# Editing a minibinder against a C-lysozyme inhibitor

Our target is the C-lysozyme inhibitor from Alcaligenaceae.

Target sequence: MFKAASIALLALPLTIFSQIGSAEQTDKHLYAAAKADPALSAEFERVMMPFSSNSPWVKSFGTTAPATTETVDGQTYDVYWGCKPHDCITESYVVMYKQSTKKITAGAFLQNSYDGPNLTKSRITWMEKTDTDSARALGKYLY

Starting minibinder: MRARGISEESRRAARRALDRLIPAGERARRERAEERERRAGARELLEFDIDLKNGKTSPKIIFIFVPPN

Structure prediction before any mutation:
Amino acid sequence: MFKAASIALLALPLTIFSQIGSAEQTDKHLYAAAKADPALSAEFERVMMPFSSNSPWVKSFGTTAPATTETVDGQTYDVYWGCKPHDCITESYVVMYKQSTKKITAGAFLQNSYDGPNLTKSRITWMEKTDTDSARALGKYLY
Amino acid sequence: MRARGISEESRRAARRALDRLIPAGERARRERAEERERRAGARELLEFDIDLKNGKTSPKIIFIFVPPN
């Protein structure tokens, strides 16, 4: 994606307002993280299974952003985001991975429709039993 | 950076709908606790459908049933 610069914007604001200083943002994308961490790879496959038939691009992670870190209820998570190659505004995912337990505990799959520049329909399908605090933390990755 | 070409107004409307739906979704899950127990073995996912046509925002909560692995 030539406009992967939109990914860099997500990294800048987090350093100023919401960081608790427990983890640094890395230049690590999900494809590299999953290769280095078989548990992450298996968890991603598990949570994406309901979407993989209609959206097979998820099996290869799509066009990804560098991982970020979110703190929810005092727990720190690695957050991985990716989107449909060549159609990034239409479909995307976000998942929260807890390194200490090696589990994806929350996530969302987003499917959007547009009329010109106007978003006319948006579908969010939540992974796992994403709780409300996690869902609120994930909101900035969706809109 | 936000996605290029997307209306700021429609993105903000979707964001406001999401914020209202999050607590509504939690209430909907709690109300379904009896139904979920009756359907032992079924997995279900919570879905938010947000229609933003014609300047109106129409949010909806749906439960999707997923076959067991």

Every structure and binding outcome here is a computer prediction, not a measurement.

## R2P, A3G, R43M

We begin with R2P, A3G and R43M, and computed binding holds about level. The binder's Pro2 and Met43 find target Trp81 and Pro50, respectively, while its Gly3 nearly lets go of target Ile89. Perhaps gains and losses cancel. The starting design remains the current lead.

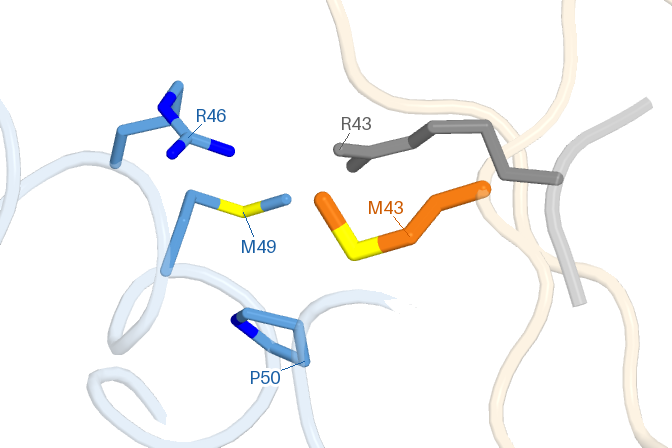
R43M, old side chain gray and new orange, with target Arg46, Met49 and Pro50 in blue. In every panel, a dashed line is a polar contact in that particular model; a bond that most other predictions lack is treated as absent in the text.

## L46F, L52K, I64L

With L46F, L52K and I64L, computed binding goes down sharply. The binder shifts, its strand residue 46 switching backbone partners from target Trp126 to Ile124. Its Lys52 pairs with target Asp115 but loses a backbone hydrogen bond to Thr120. Disturbed strand pairing is a plausible cause.

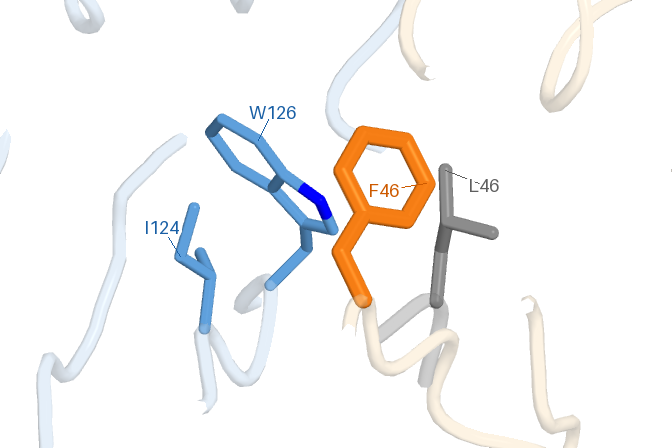
L46F with target Ile124 and Trp126, the old binder overlaid on the new pose.

## I6E, R15M, I50V

I6E, R15M and I50V send computed binding down. A charged glutamate in the binder's loop abandons target Ile89 and Tyr114, and its Met15 loses target Gly139. Its smaller Val50 keeps only the backbone bond to target Ser122. Lost packing probably matters.

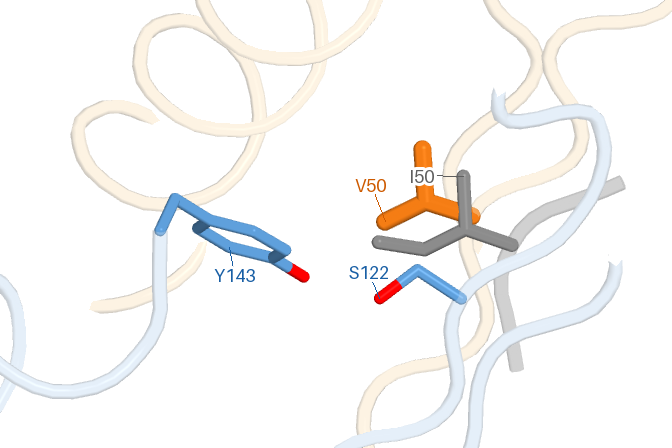
I50V beside target Ser122 and Tyr143.

## A14R, L46R, E47D

Try A14R, L46R and E47D, and computed binding goes far down. No reliable complex emerges, so we can only suspect that arginines suit target Tyr143 and Trp126 less than the nonpolar residues they replace.

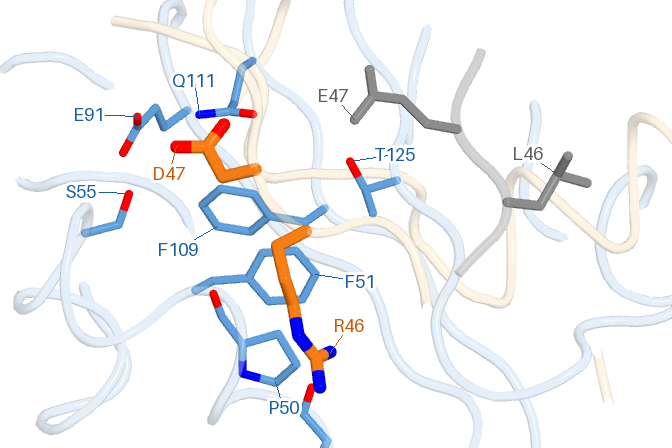
L46R and E47D overlaid on the earlier pose, with target residues including Pro50, Phe51 and Thr125.

## R15W, E47T, F48V

For the R15W, E47T, F48V mutant, computed binding goes down. Binder Thr47 trades a salt bridge with target Arg123 for a hydrogen bond to Thr125. Binder Trp15 keeps the old contacts, but Val48 no longer covers target Ile124 and Trp126 as phenylalanine does, a likely cost.

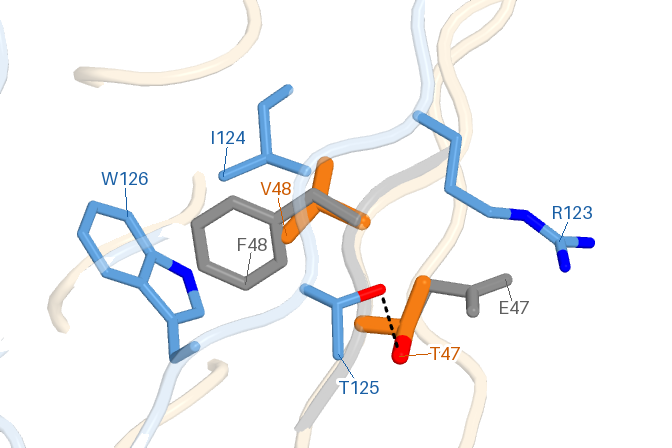
F48V and E47T along target Arg123 through Trp126.

## R4I, L18M, D49F

Next come R4I, L18M and D49F, and computed binding goes down steeply. The mutant cannot be placed reliably. It may miss the salt bridge from binder Asp49 to target Arg123, or the fit of binder Leu18 against target Trp126 and Tyr143.

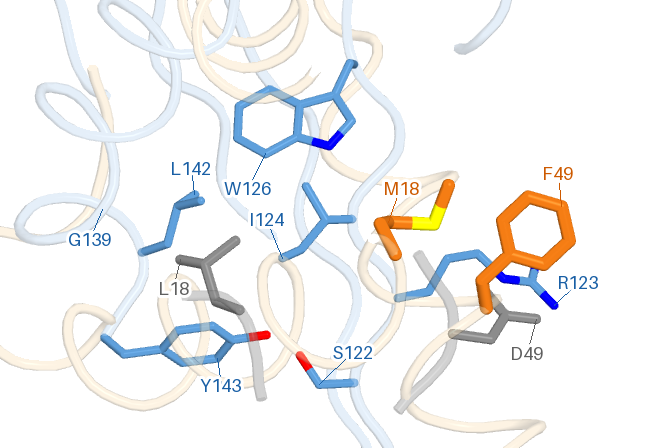
L18M and D49F overlaid on the earlier pose, near target Arg123, Trp126 and Tyr143.

## R2P, E47R, K53E

With R2P, E47R and K53E, computed binding goes up. In the binder's loops, Pro2 meets target Tyr143, and Glu53 rests on target Thr120 and forms a salt bridge with Lys121. These gains may outweigh putting binder Arg47 beside the similarly positive target Arg123. We carry all three edits forward in the current lead.

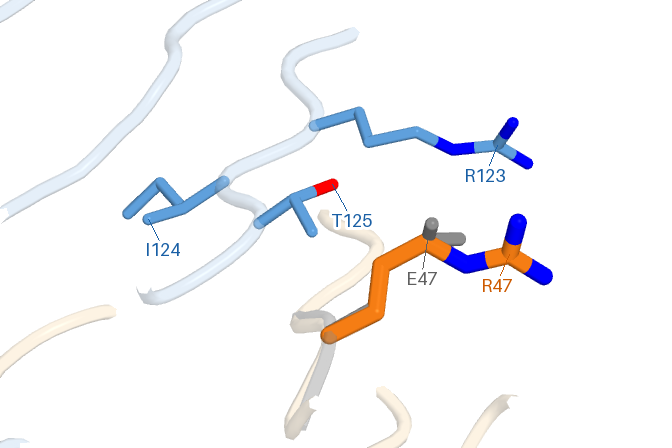
E47R beside target Arg123, Ile124 and Thr125.

## A3S, A14W, L45W

A3S, A14W and L45W take computed binding a long way down. Both tryptophans touch more target surface, but the binder's opening loop loses contacts with target Ile89, Tyr114, Pro117 and Asn118. Bulk at helix position 14 may push that loop away.

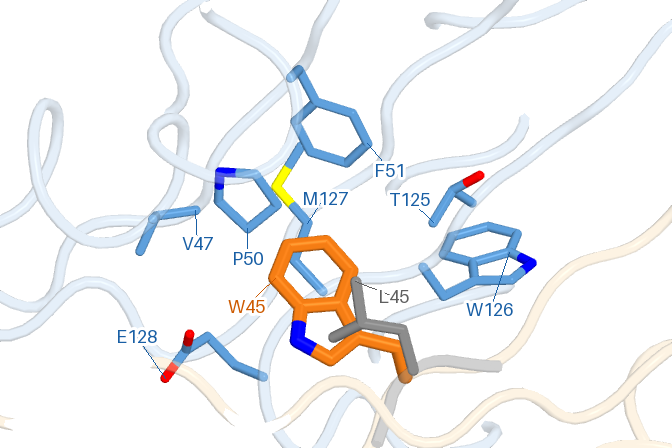
L45W among target Pro50, Phe51, Thr125 and Met127.

## R43K, R47Y, I50R

Now take R43K, R47Y and I50R: computed binding goes down heavily, with no trustworthy structure. The current lead's Ile50 nestles against target Ser122 and Tyr143, where a long, charged arginine may fit poorly.

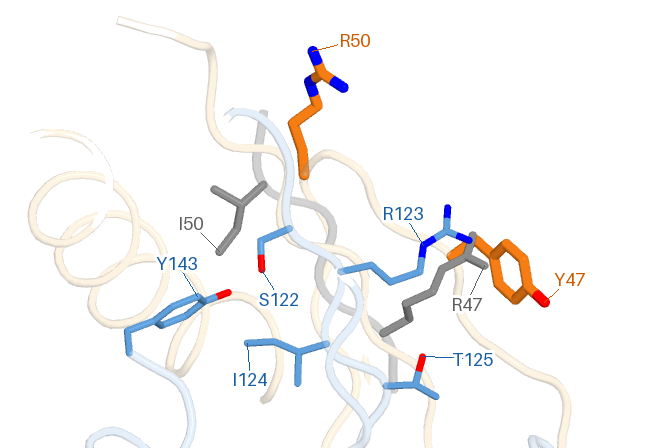
I50R and R47Y overlaid on the earlier pose, near target Ser122, Arg123 and Tyr143.

## A14G, G25I, R43M

After A14G, G25I and R43M, computed binding goes up. On the binder's helix, Gly14 eases off target Tyr143, while Ile25 and Leu21 now reach target Trp126. Binder Met43 removes a positive charge near target Arg46 and lies against it, Met49 and Pro50.

Added nonpolar contact probably helps, but remember that R43M also appears in our first, level mutant, so we cannot credit it alone. All three edits join the current lead.

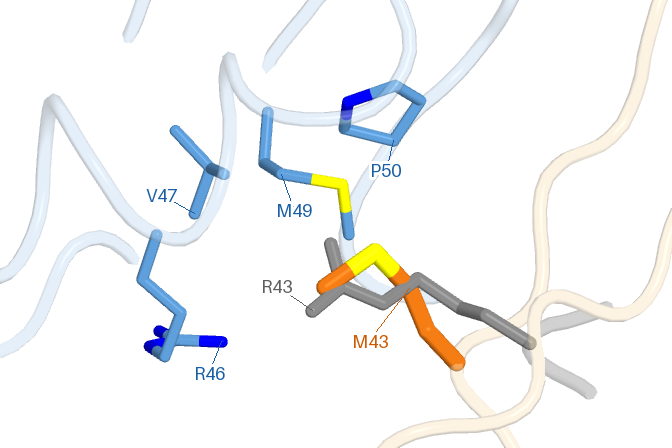
R43M with target Arg46, Val47, Met49 and Pro50.

## R11I, R29M, D51E

R11I, R29M and D51E bring computed binding sharply down. The binder shifts: its Ile11 loses target Tyr143, and its Met29 cannot make arginine's hydrogen bond to the backbone of target Thr130. An extra salt bridge, from binder Glu51 to target Arg123, apparently cannot compensate.

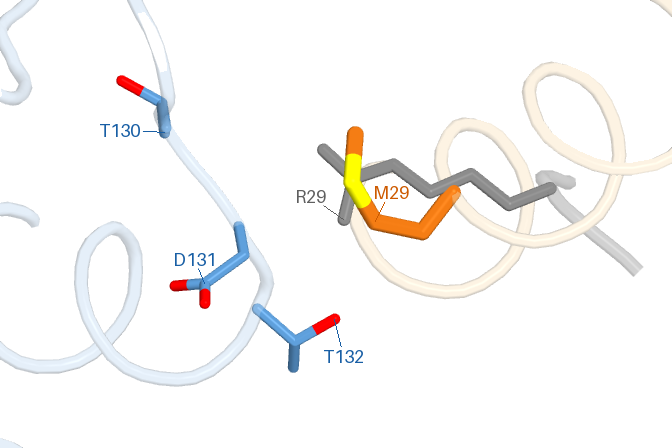
R29M near target Thr130, Asp131 and Thr132, the old binder overlaid on the new pose.

## A3V, G14L, L46F

With A3V, G14L and L46F, computed binding goes far down. Binder Phe46 keeps its hold on target Trp126, but binder Leu21 loses that contact. The binder's Leu14 reaches target Leu119 while its Ser10 lets go, again suggesting crowding at position 14.

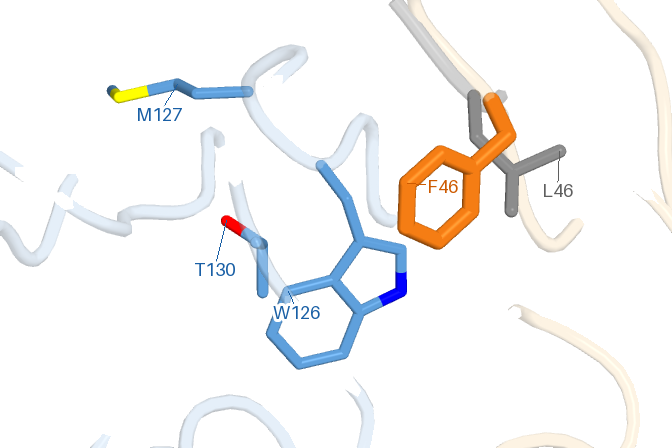
L46F beside target Trp126, Met127 and Thr130.

## L21H, M43Y, R47K

What about L21H, M43Y and R47K? Computed binding goes down steeply. The binder's more polar His21 leaves target Trp126, and its Tyr43 exchanges target Arg46 and Met49 for Val47 and Glu128. Binder Asp51 also loses its salt bridge to target Lys121. Any of these could contribute.

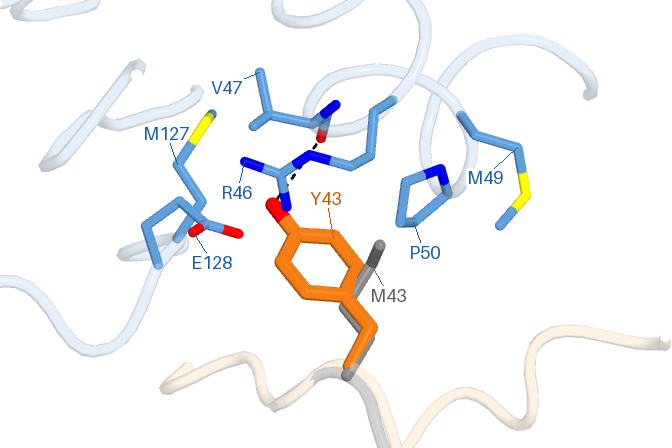
M43Y among target Arg46, Val47, Pro50 and Glu128.

## A3E, R11H, F48L

The A3E, R11H, F48L mutant sees computed binding go down. Binder His11 gains a hydrogen bond to target Tyr114, and binder Leu48 keeps phenylalanine's contacts. Yet the binder's Leu18 and Leu21 both leave target Trp126, so the larger ring may support neighboring packing.

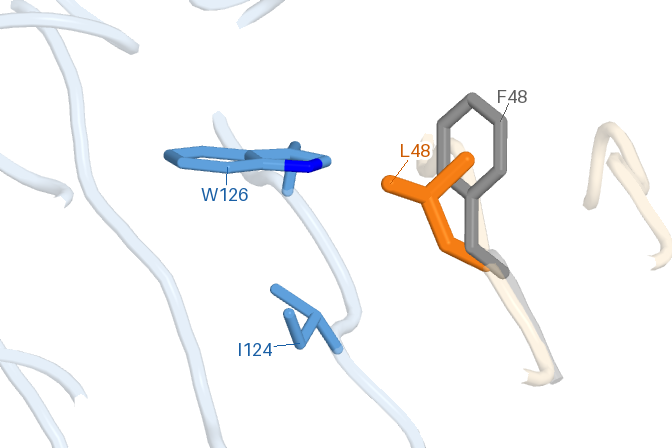
F48L with target Ile124 and Trp126.

## L18Q, M43F, L46F

Combine L18Q, M43F and L46F, and computed binding goes down drastically, leaving no dependable pose. The current lead's Leu18 sits among target Trp126, Gly139, Leu142 and Tyr143, a largely nonpolar patch that probably disfavors glutamine's amide.

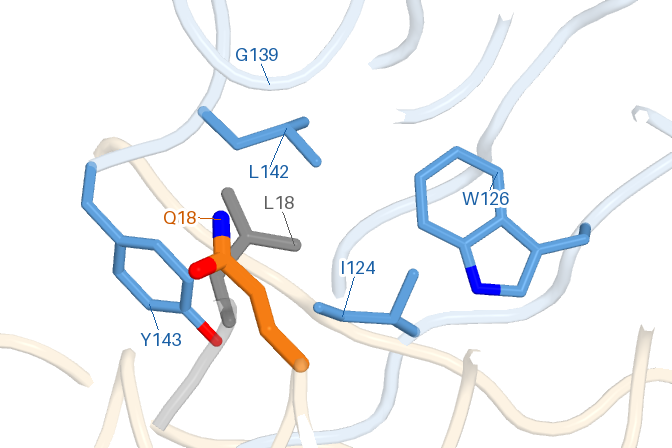
L18Q overlaid on the earlier pose, near target Trp126, Leu142 and Tyr143.

## M1R, R15V, E44D

M1R, R15V and E44D drive computed binding far down. The binder's Arg1 loses target Trp81, its Val15 cannot hydrogen-bond to the backbone of target Tyr143, and its shorter Asp44 misses target Lys129. These scattered losses may add up.

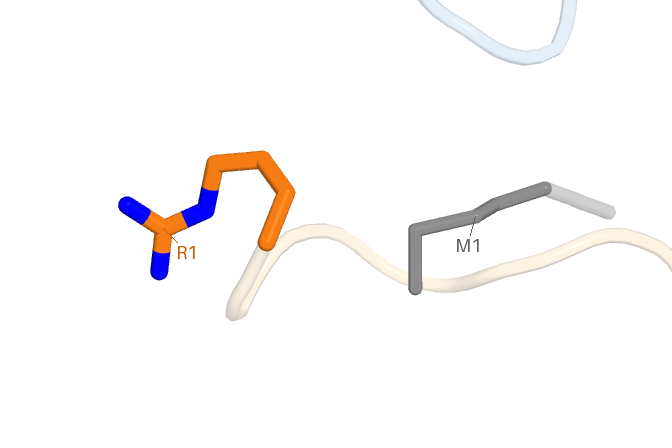
M1R, with the old binder overlaid on the new pose.

## R11Y, E26M, L45V

Under R11Y, E26M and L45V, computed binding goes down sharply. Binder Tyr11 retains target Tyr143, and binder Met26 finds target Asp131. The binder's smaller Val45, however, falls short of target Phe51 and Met127, and its Arg15 changes backbone partners. Both changes could be costly.

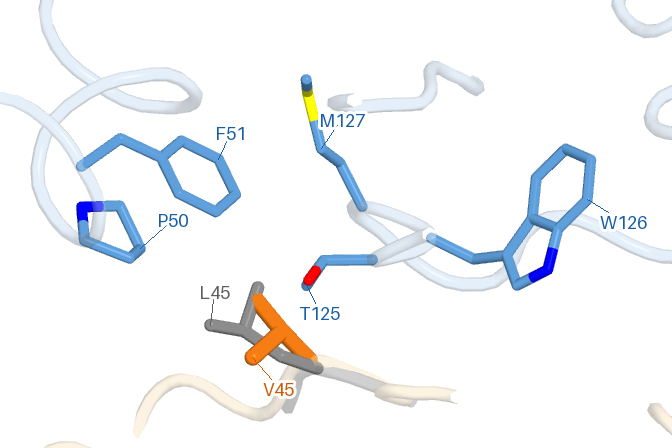
L45V beside target Pro50, Phe51, Thr125 and Met127.

## L21F, R47K, D49V

With L21F, R47K and D49V, computed binding goes down a great deal. Binder Phe21 loses target Trp126, suggesting that shape matters as well as greasiness. The binder's Lys47 withdraws from target Arg123, and its uncharged Val49 gives up the salt bridge there.

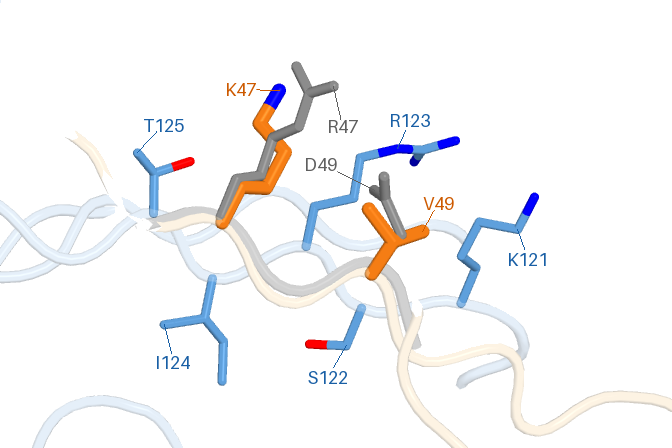
R47K and D49V along target Lys121 through Thr125.

## What this target wants

Our best design carries R2P, A14G, G25I, R43M, E47R and K53E. Its computed binding is far above the start's, and its interface is confidently modelled.

Final sequence: MPARGISEESRRAGRRALDRLIPAIERARRERAEERERRAGAMELLRFDIDLENGKTSPKIIFIFVPPN

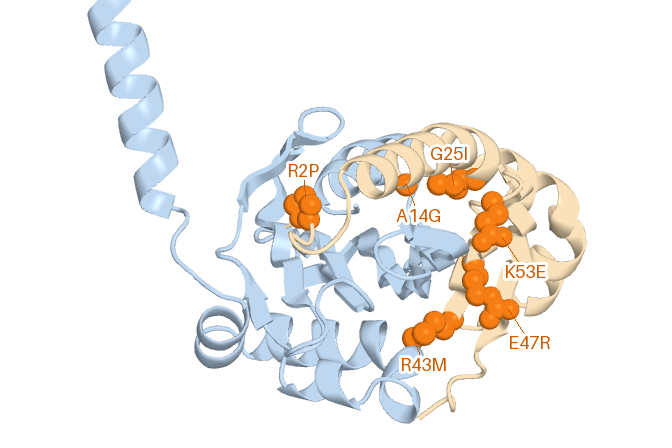
The final complex, target pale blue and binder pale orange, with changed side chains as orange spheres.

The predictions favor a binder whose Leu46, Phe48, Ile50 and Leu52 pair, backbone to backbone, with target Trp126, Ile124, Ser122 and Thr120. They favor aliphatic side chains at binder positions 18, 21 and 25 around target Trp126, and the binder's nonpolar Met43 and Leu45 over target Pro50. Around that core, they favor aspartates at binder positions 49 and 51 facing target Arg123 and Lys121, and arginines at binder positions 15 and 29 reaching the target's backbone.

Because edits always come in threes, the cautions are inferences. On the binder, the predictions argue against bulk at 14, polar residues at 6, 18, 21 or 50, smaller side chains at 45 or 48, and replacing Leu46 with phenylalanine or arginine.